Designing a minibinder against a KOW domain-containing protein

The target is a KOW domain-containing protein from Nocardiaceae.

Target sequence: MSSRAFGPGDVVIFPDGPFSGICGIVREVDLGRATLRLELTEGVVHREGNVLRERRHAMTVAFDEVELM

Starting minibinder: QKKKKRKYSREELAIALRLAFRRKYYEIMGIPPEALLSEEEEEEMYIMGVKYFRDDPEFRNKLRSLFGEYFDELLEIMEELYEKYLNQ

Here is the predicted structure of the unmutated complex.
């Protein structure tokens, strides 16, 4: 069960692994699977012609893969 | 518990590599971490990233440590990037 620790809008960080030090914003909490759907906050905005386009990677992670900031 | 890592897809590893290249690029250029890159600057970032991986043992070791057990998969991605950006 998701504890009271995670909710939509929370900022989390990866403590280790290839994404170590990268932050994400919680968009959805799945209590049944004990997972979070995150949008990464860093470095994925990019321009197409005259329009800025945000390219945010969405990832699904288990509760124990990230920490609240 | 906290030691268990999920398996990362090749796409996810490519994204992690891009973020590592971006951080290195911003560090070298003195750019704030929130700054936007143009398409031309993003290409420059990739060119710099692959050159640093080829030429700078410290950066290569940092990526080895970061990617850990996924380093072989990183090398496959890197080889594709070498062909794309260094065979210009």

All structures here are computer models, and every effect on binding is predicted from them rather than measured.

What happens when the binder takes Q1R and E12L together?

Result: The mutant ranks worse than the starting design. Position 1 has no lasting contact with the target either way. In helix 1, E12 brushes the target's F19, H57 and M59, while leucine grazes just F19 and H57. The binder's R18 also loses its hydrogen bond to the backbone of target G43. Neither swap can be blamed alone.

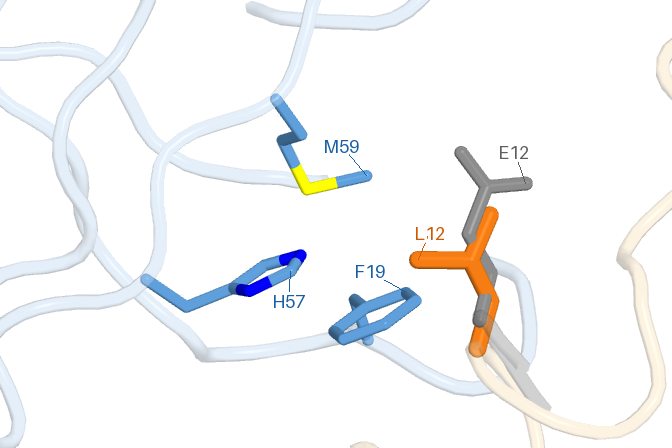
E12L beside target F19, H57 and M59, with the old side chain in gray, the new one in orange and target residues in blue. Each close-up shows one of several predicted models, with close polar atoms joined by dashes; the text goes by what most predictions agree on, which may be fewer bonds.

How does R22Q, in helix 1, fare?

Result: It ranks about the same. Arginine only skims the target's E42 and G43. Glutamine hydrogen-bonds to the G43 backbone, but the binder's R18 stops doing so, which looks like an even trade.

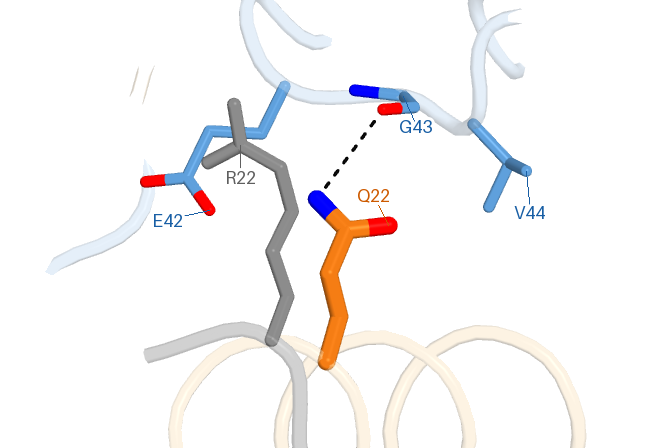
R22Q with target E42, G43 and V44.

What does A16G do in the same helix?

Result: This one ranks worse. Alanine's methyl group rests against the target's P18 and F19, and glycine hardly reaches them. Losing that small hydrophobic contact probably matters, and glycine also tends to destabilize helices.

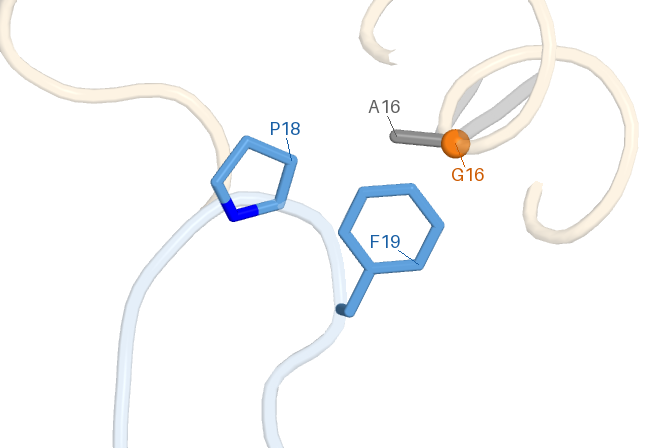
A16G with target P18 and F19.

What about A16F together with R22A?

Result: The mutant ranks far worse, and the model cannot place it reliably on the target. A phenyl ring may be too big for the space alanine fills against target P18 and F19. However, R22 is removed at the same time, so crowding is only one possible cause.

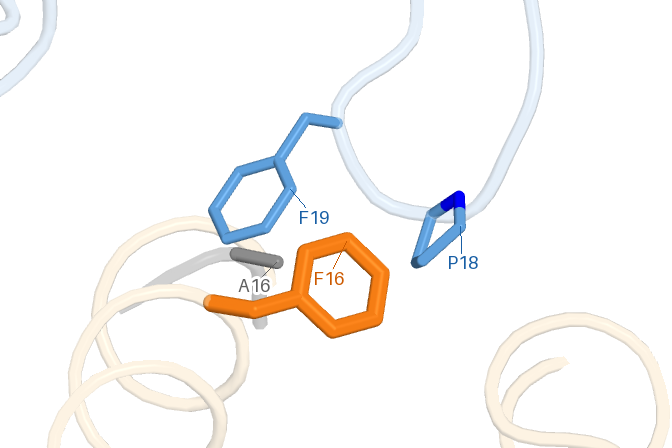
A16F with target P18 and F19.

Does L66A, in helix 3, make a difference?

Result: The ranking hardly moves. Leucine lies against the target's P18, whereas alanine makes only glancing contact with G17 and P18. The full leucine side chain seems dispensable in this design.

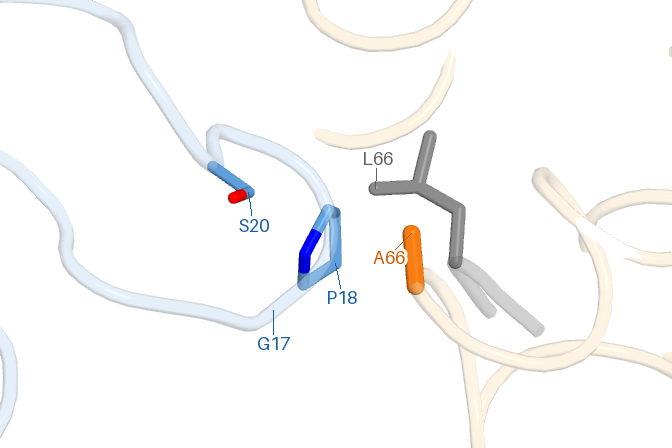
L66A with target G17, P18 and S20.

How do L37F and E39L fare as a pair?

Result: They rank about level with the starting design. Loop position 37 trades a faint contact with target V45 for one with L52. In helix 2, E39 barely reaches target R47, while its replacement settles against L52. That hydrophobic gain may be offset elsewhere, as the binder's R18 loses its bond to G43 and its L66 loosens from P18.

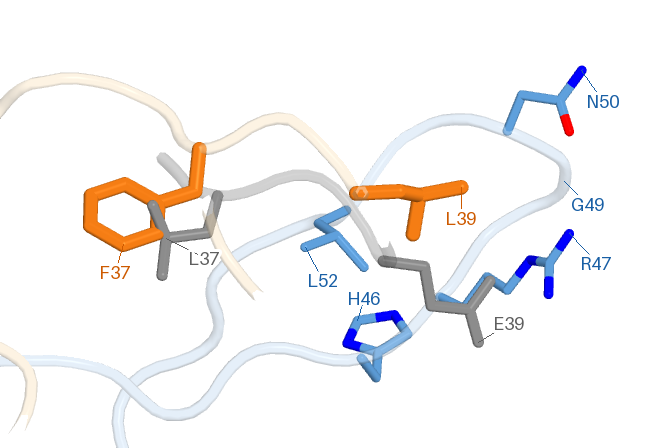
L37F and E39L near target R47, N50 and L52.

What comes of combining E39Y with F67I?

Result: The combination ranks worse. Tyrosine leans on the target's R47 more than glutamate did, and in helix 3 isoleucine keeps phenylalanine's contact with target P18. These contacts do not explain the drop.

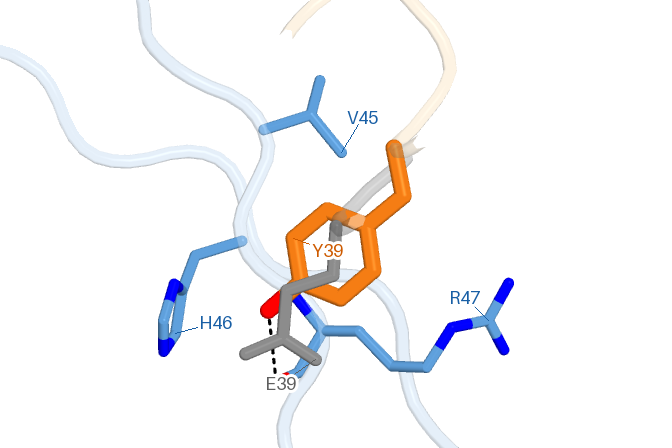
E39Y with target V45, H46 and R47.

What happens with K2N and R18Q?

Result: The mutant ranks better and becomes the working design, carrying both swaps forward. Loop position 2 has no stable contact before or after. In helix 1, R18 touched target V44 and bonded to the G43 backbone, while the shorter, neutral glutamine hydrogen-bonds to target H57. That new partner is a plausible source of the gain, though the swaps are not tested apart.

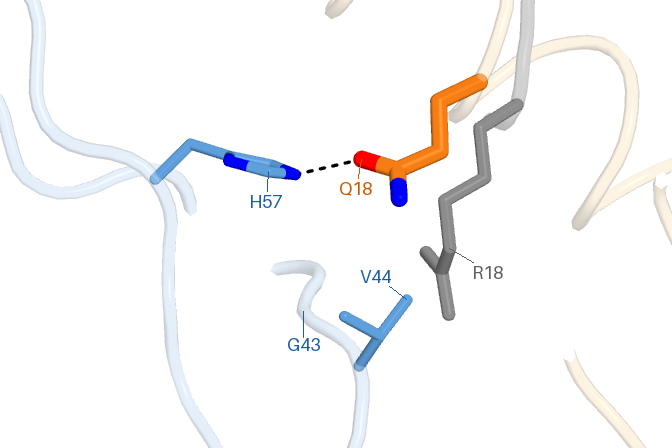
R18Q with target G43, V44 and H57.

What does Y8L do in the binder's opening loop?

Result: It ranks better, so L8 joins the working design. Tyrosine touches the target's P18, F19 and M59, and leucine keeps only P18 and F19. A smaller, purely hydrophobic side chain may fit these rings more comfortably, even with less reach.

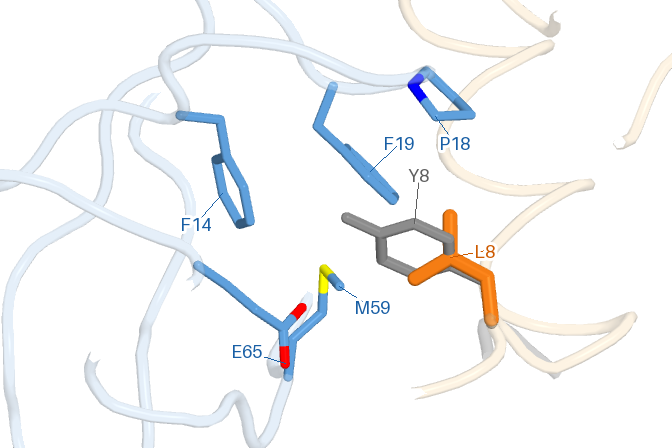
Y8L with target P18, F19 and M59.

How does L66Q compare?

Result: This mutant ranks far worse. Glutamine keeps leucine's contact with target P18 and adds a hydrogen bond to its backbone, but the binder's L36 loses contact with target E54. Since alanine was tolerated here, the likelier problem is putting a polar amide beside a hydrophobic patch, at a cost the new bond does not repay.

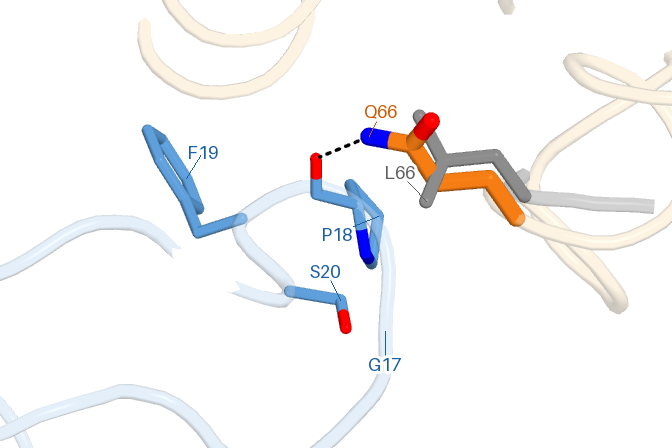
L66Q with target G17, P18, F19 and S20.

Does E43D, in helix 2, change anything?

Result: The ranking is essentially unchanged. Neither acid engages the target consistently, and the swap preserves the charge.

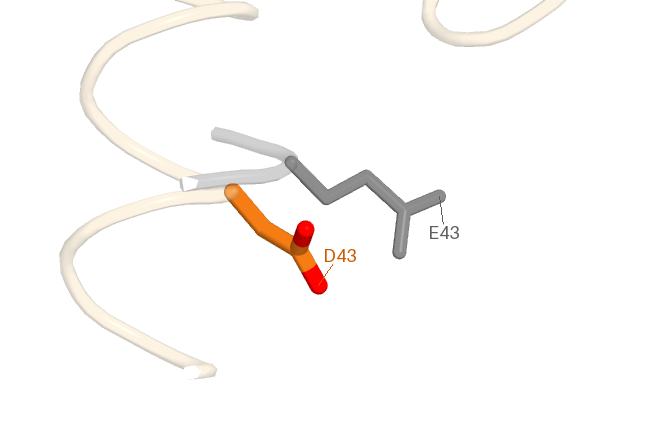
E43D, with no target residue close enough to be drawn.

What about two loop swaps, R6L and L36K?

Result: The pair ranks better, and both enter the working design. The binder sits differently on the target. R6 formed a salt bridge with target E65, whereas leucine lies against the strand residues T60 and V61 and bonds to E65 through its own backbone. At position 36, lysine gives up leucine's contact with target V45 but adds a salt bridge to E54.

The binder's K3 now meets target D64, and its K4 touches A62 and hydrogen-bonds to the R33 backbone. In exchange, binder L13, Q18 and L19 let go of target P18, H57 and E42, respectively. The better anchored opening loop and the new charge pair may both help.

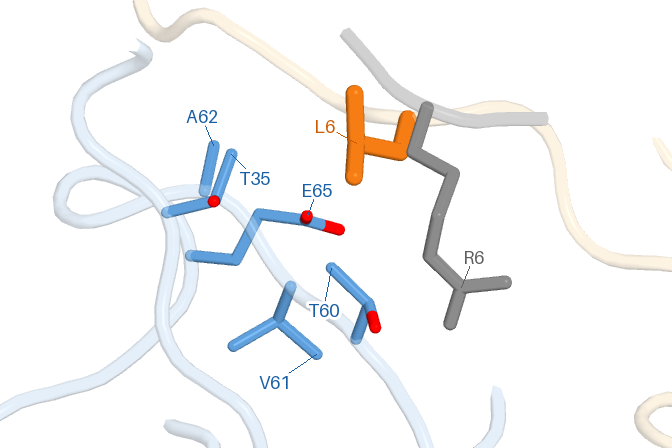
R6L with target T60, V61, A62 and E65, the old binder overlaid on the new pose.

What does R22A do by itself?

Result: It ranks far worse. Arginine only grazes target V45, and alanine grazes V44, but the neighbors rearrange. Binder Q18 leaves V45 and its backbone hydrogen bond for V44 and H57, I15 loses V44, and L13 regains P18. Given that glutamine was tolerated earlier, a long polar side chain here may indirectly help position helix 1.

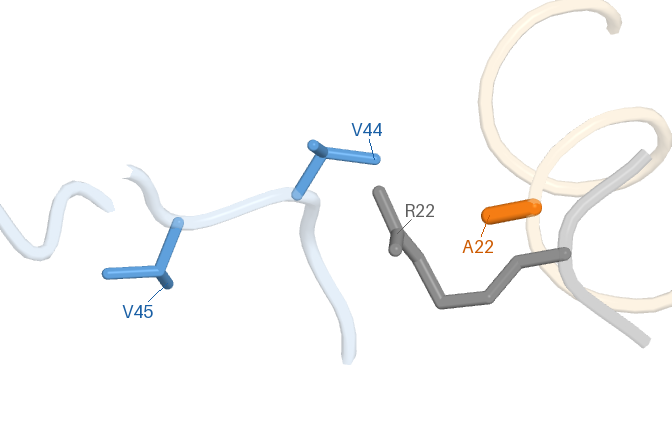
R22A with target V44 and V45.

How do K3V and I15L fare together?

Result: The mutant ranks far worse. Valine still touches target D64 but cannot make lysine's salt bridge to D16, and binder K4 loses its hold on R33, A62 and D64. In helix 1, leucine keeps isoleucine's partners, target F19, V44 and H57. The visible damage is in the opening loop, although either swap could cause it.

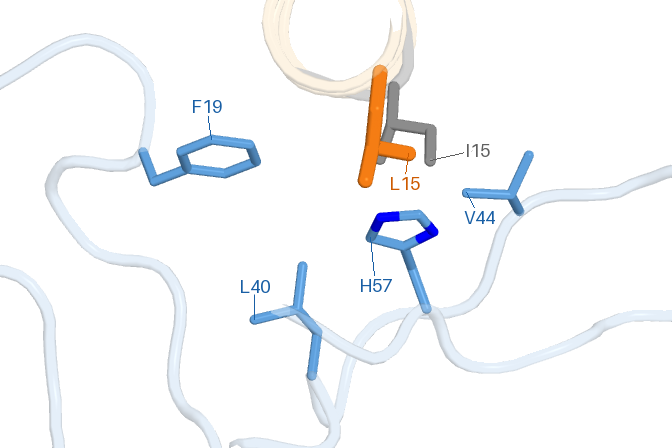
I15L with target F19, V44 and H57.

What happens with L6F and E39H?

Result: These also rank far worse. Phenylalanine touches target V61 and E65 but loses leucine's T60 contact and backbone bond, while binder K3 and K4 slip from D64, R33 and A62. Histidine stays against target L52 but lacks the salt bridge E39 now makes with R47. Both the extra bulk and the lost charge could contribute.

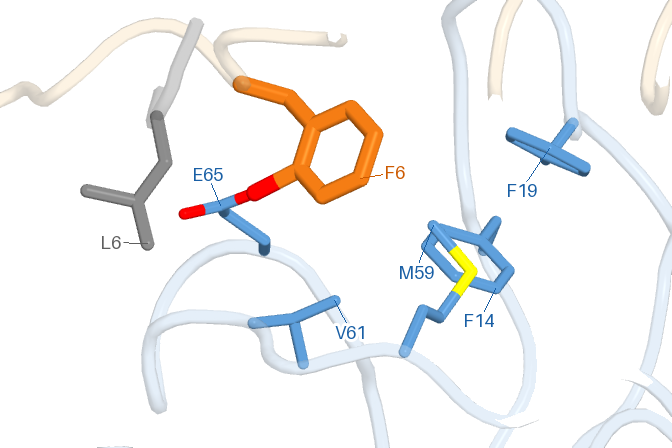
L6F with target M59, V61 and E65, the old binder overlaid on the new pose.

What is the effect of E11N with R22V, both in helix 1?

Result: The ranking is far worse. Position 11 loses a faint contact with target H57, and position 22 brushes V44 instead of V45. The binder moves, bringing its K36, E42 and L66 against target V45, V44 and P18, but pulling K3 and K4 from D64, R33 and A62. This fits a need for a long polar residue at 22, though E11N may share the blame.

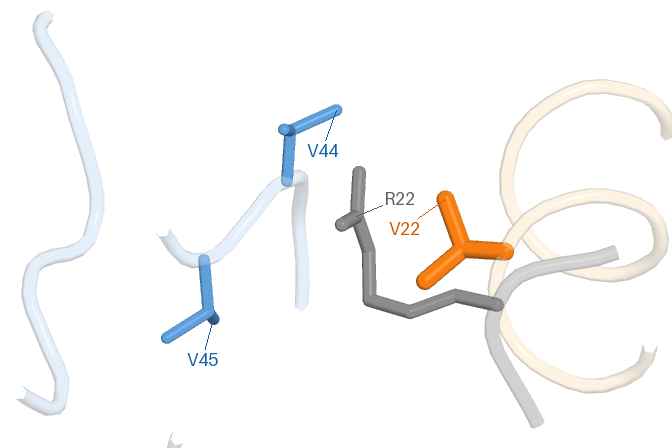
R22V with target V44 and V45.

How does I15M do alongside L66A?

Result: The mutant ranks far worse. Methionine retains target F19, V44 and H57, and position 66 only skims G17 and P18 with either residue. Binder L13 and Q18 gain contact with P18 and V44, but K4 loses its bond to R33 and E12 comes off F19. L66A was neutral earlier, which casts suspicion on the flexible methionine, but the design has changed since then.

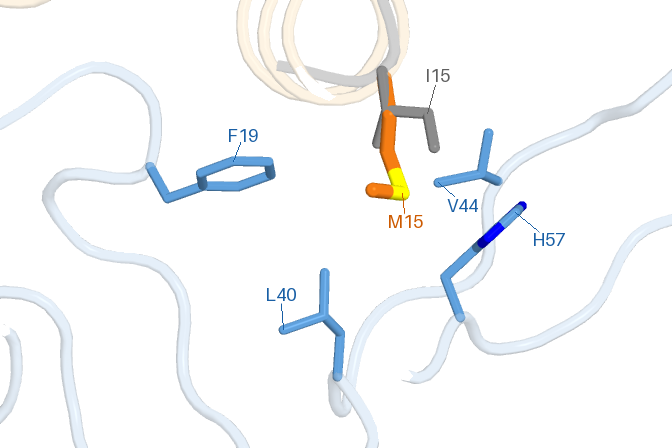
I15M with target F19, V44 and H57.

What does L8Y do in the current working design?

Result: Restoring tyrosine ranks far worse. It keeps target P18 and F19, adds M59 and hydrogen-bonds to E65, and binder L13 and L66 draw closer to P18. Yet K3 and K4 lose their contacts with target D64, R33 and A62. The larger ring appears to displace the opening loop, and leucine is preferred in both settings tested.

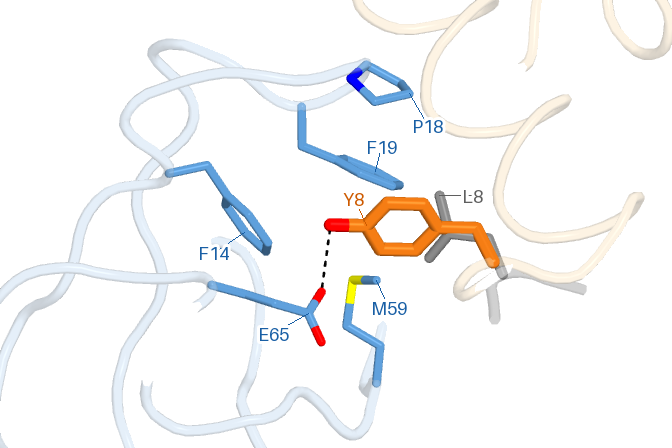
L8Y with target P18, F19, M59 and E65.

The best design overall carries K2N, R6L, Y8L, R18Q and L36K. It ranks far better than the start, and its predicted interface is confident.

Final sequence: QNKKKLKLSREELAIALQLAFRRKYYEIMGIPPEAKLSEEEEEEMYIMGVKYFRDDPEFRNKLRSLFGEYFDELLEIMEELYEKYLNQ

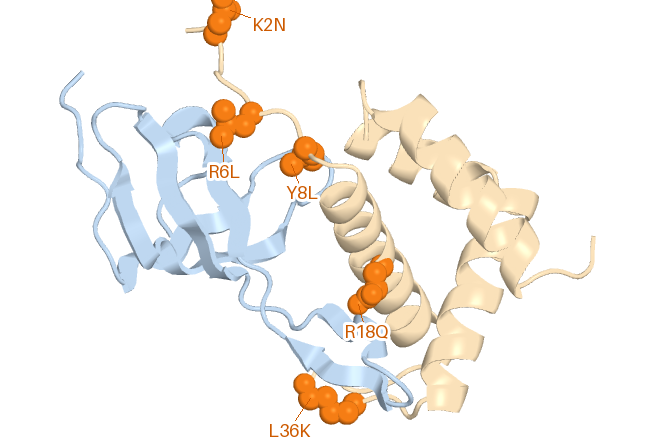
The final complex, with the target in pale blue, the binder in pale orange and side chains that differ from the start as orange spheres.

The predictions favor a close hydrophobic fit around the target's P18 and F19, supplied by binder L8, I15, A16, L19 and F67. Leucine beats tyrosine at 8, and alanine beats glycine at 16. Isoleucine is the safest choice at 15, although its alternatives appear only in paired swaps.

They also favor an opening loop held along the target, with binder L6 against T60 and V61, K4 at R33, A62 and D64, and K3 paired with D16. Polar contacts complete the modelled interface: binder Q18 bonds to the backbone of target V45, and binder R23, K36 and E39 form salt bridges with target E42, E54 and R47, respectively. Position 22 appears to want a long polar side chain despite touching little.

The predictions argue against glycine at 16, alanine at 22, glutamine at 66 and tyrosine at 8, and less certainly against phenylalanine at 6 or 16. Above all, they favor keeping the opening loop anchored, since mutants that loosen it rank far worse even when they gain contacts elsewhere.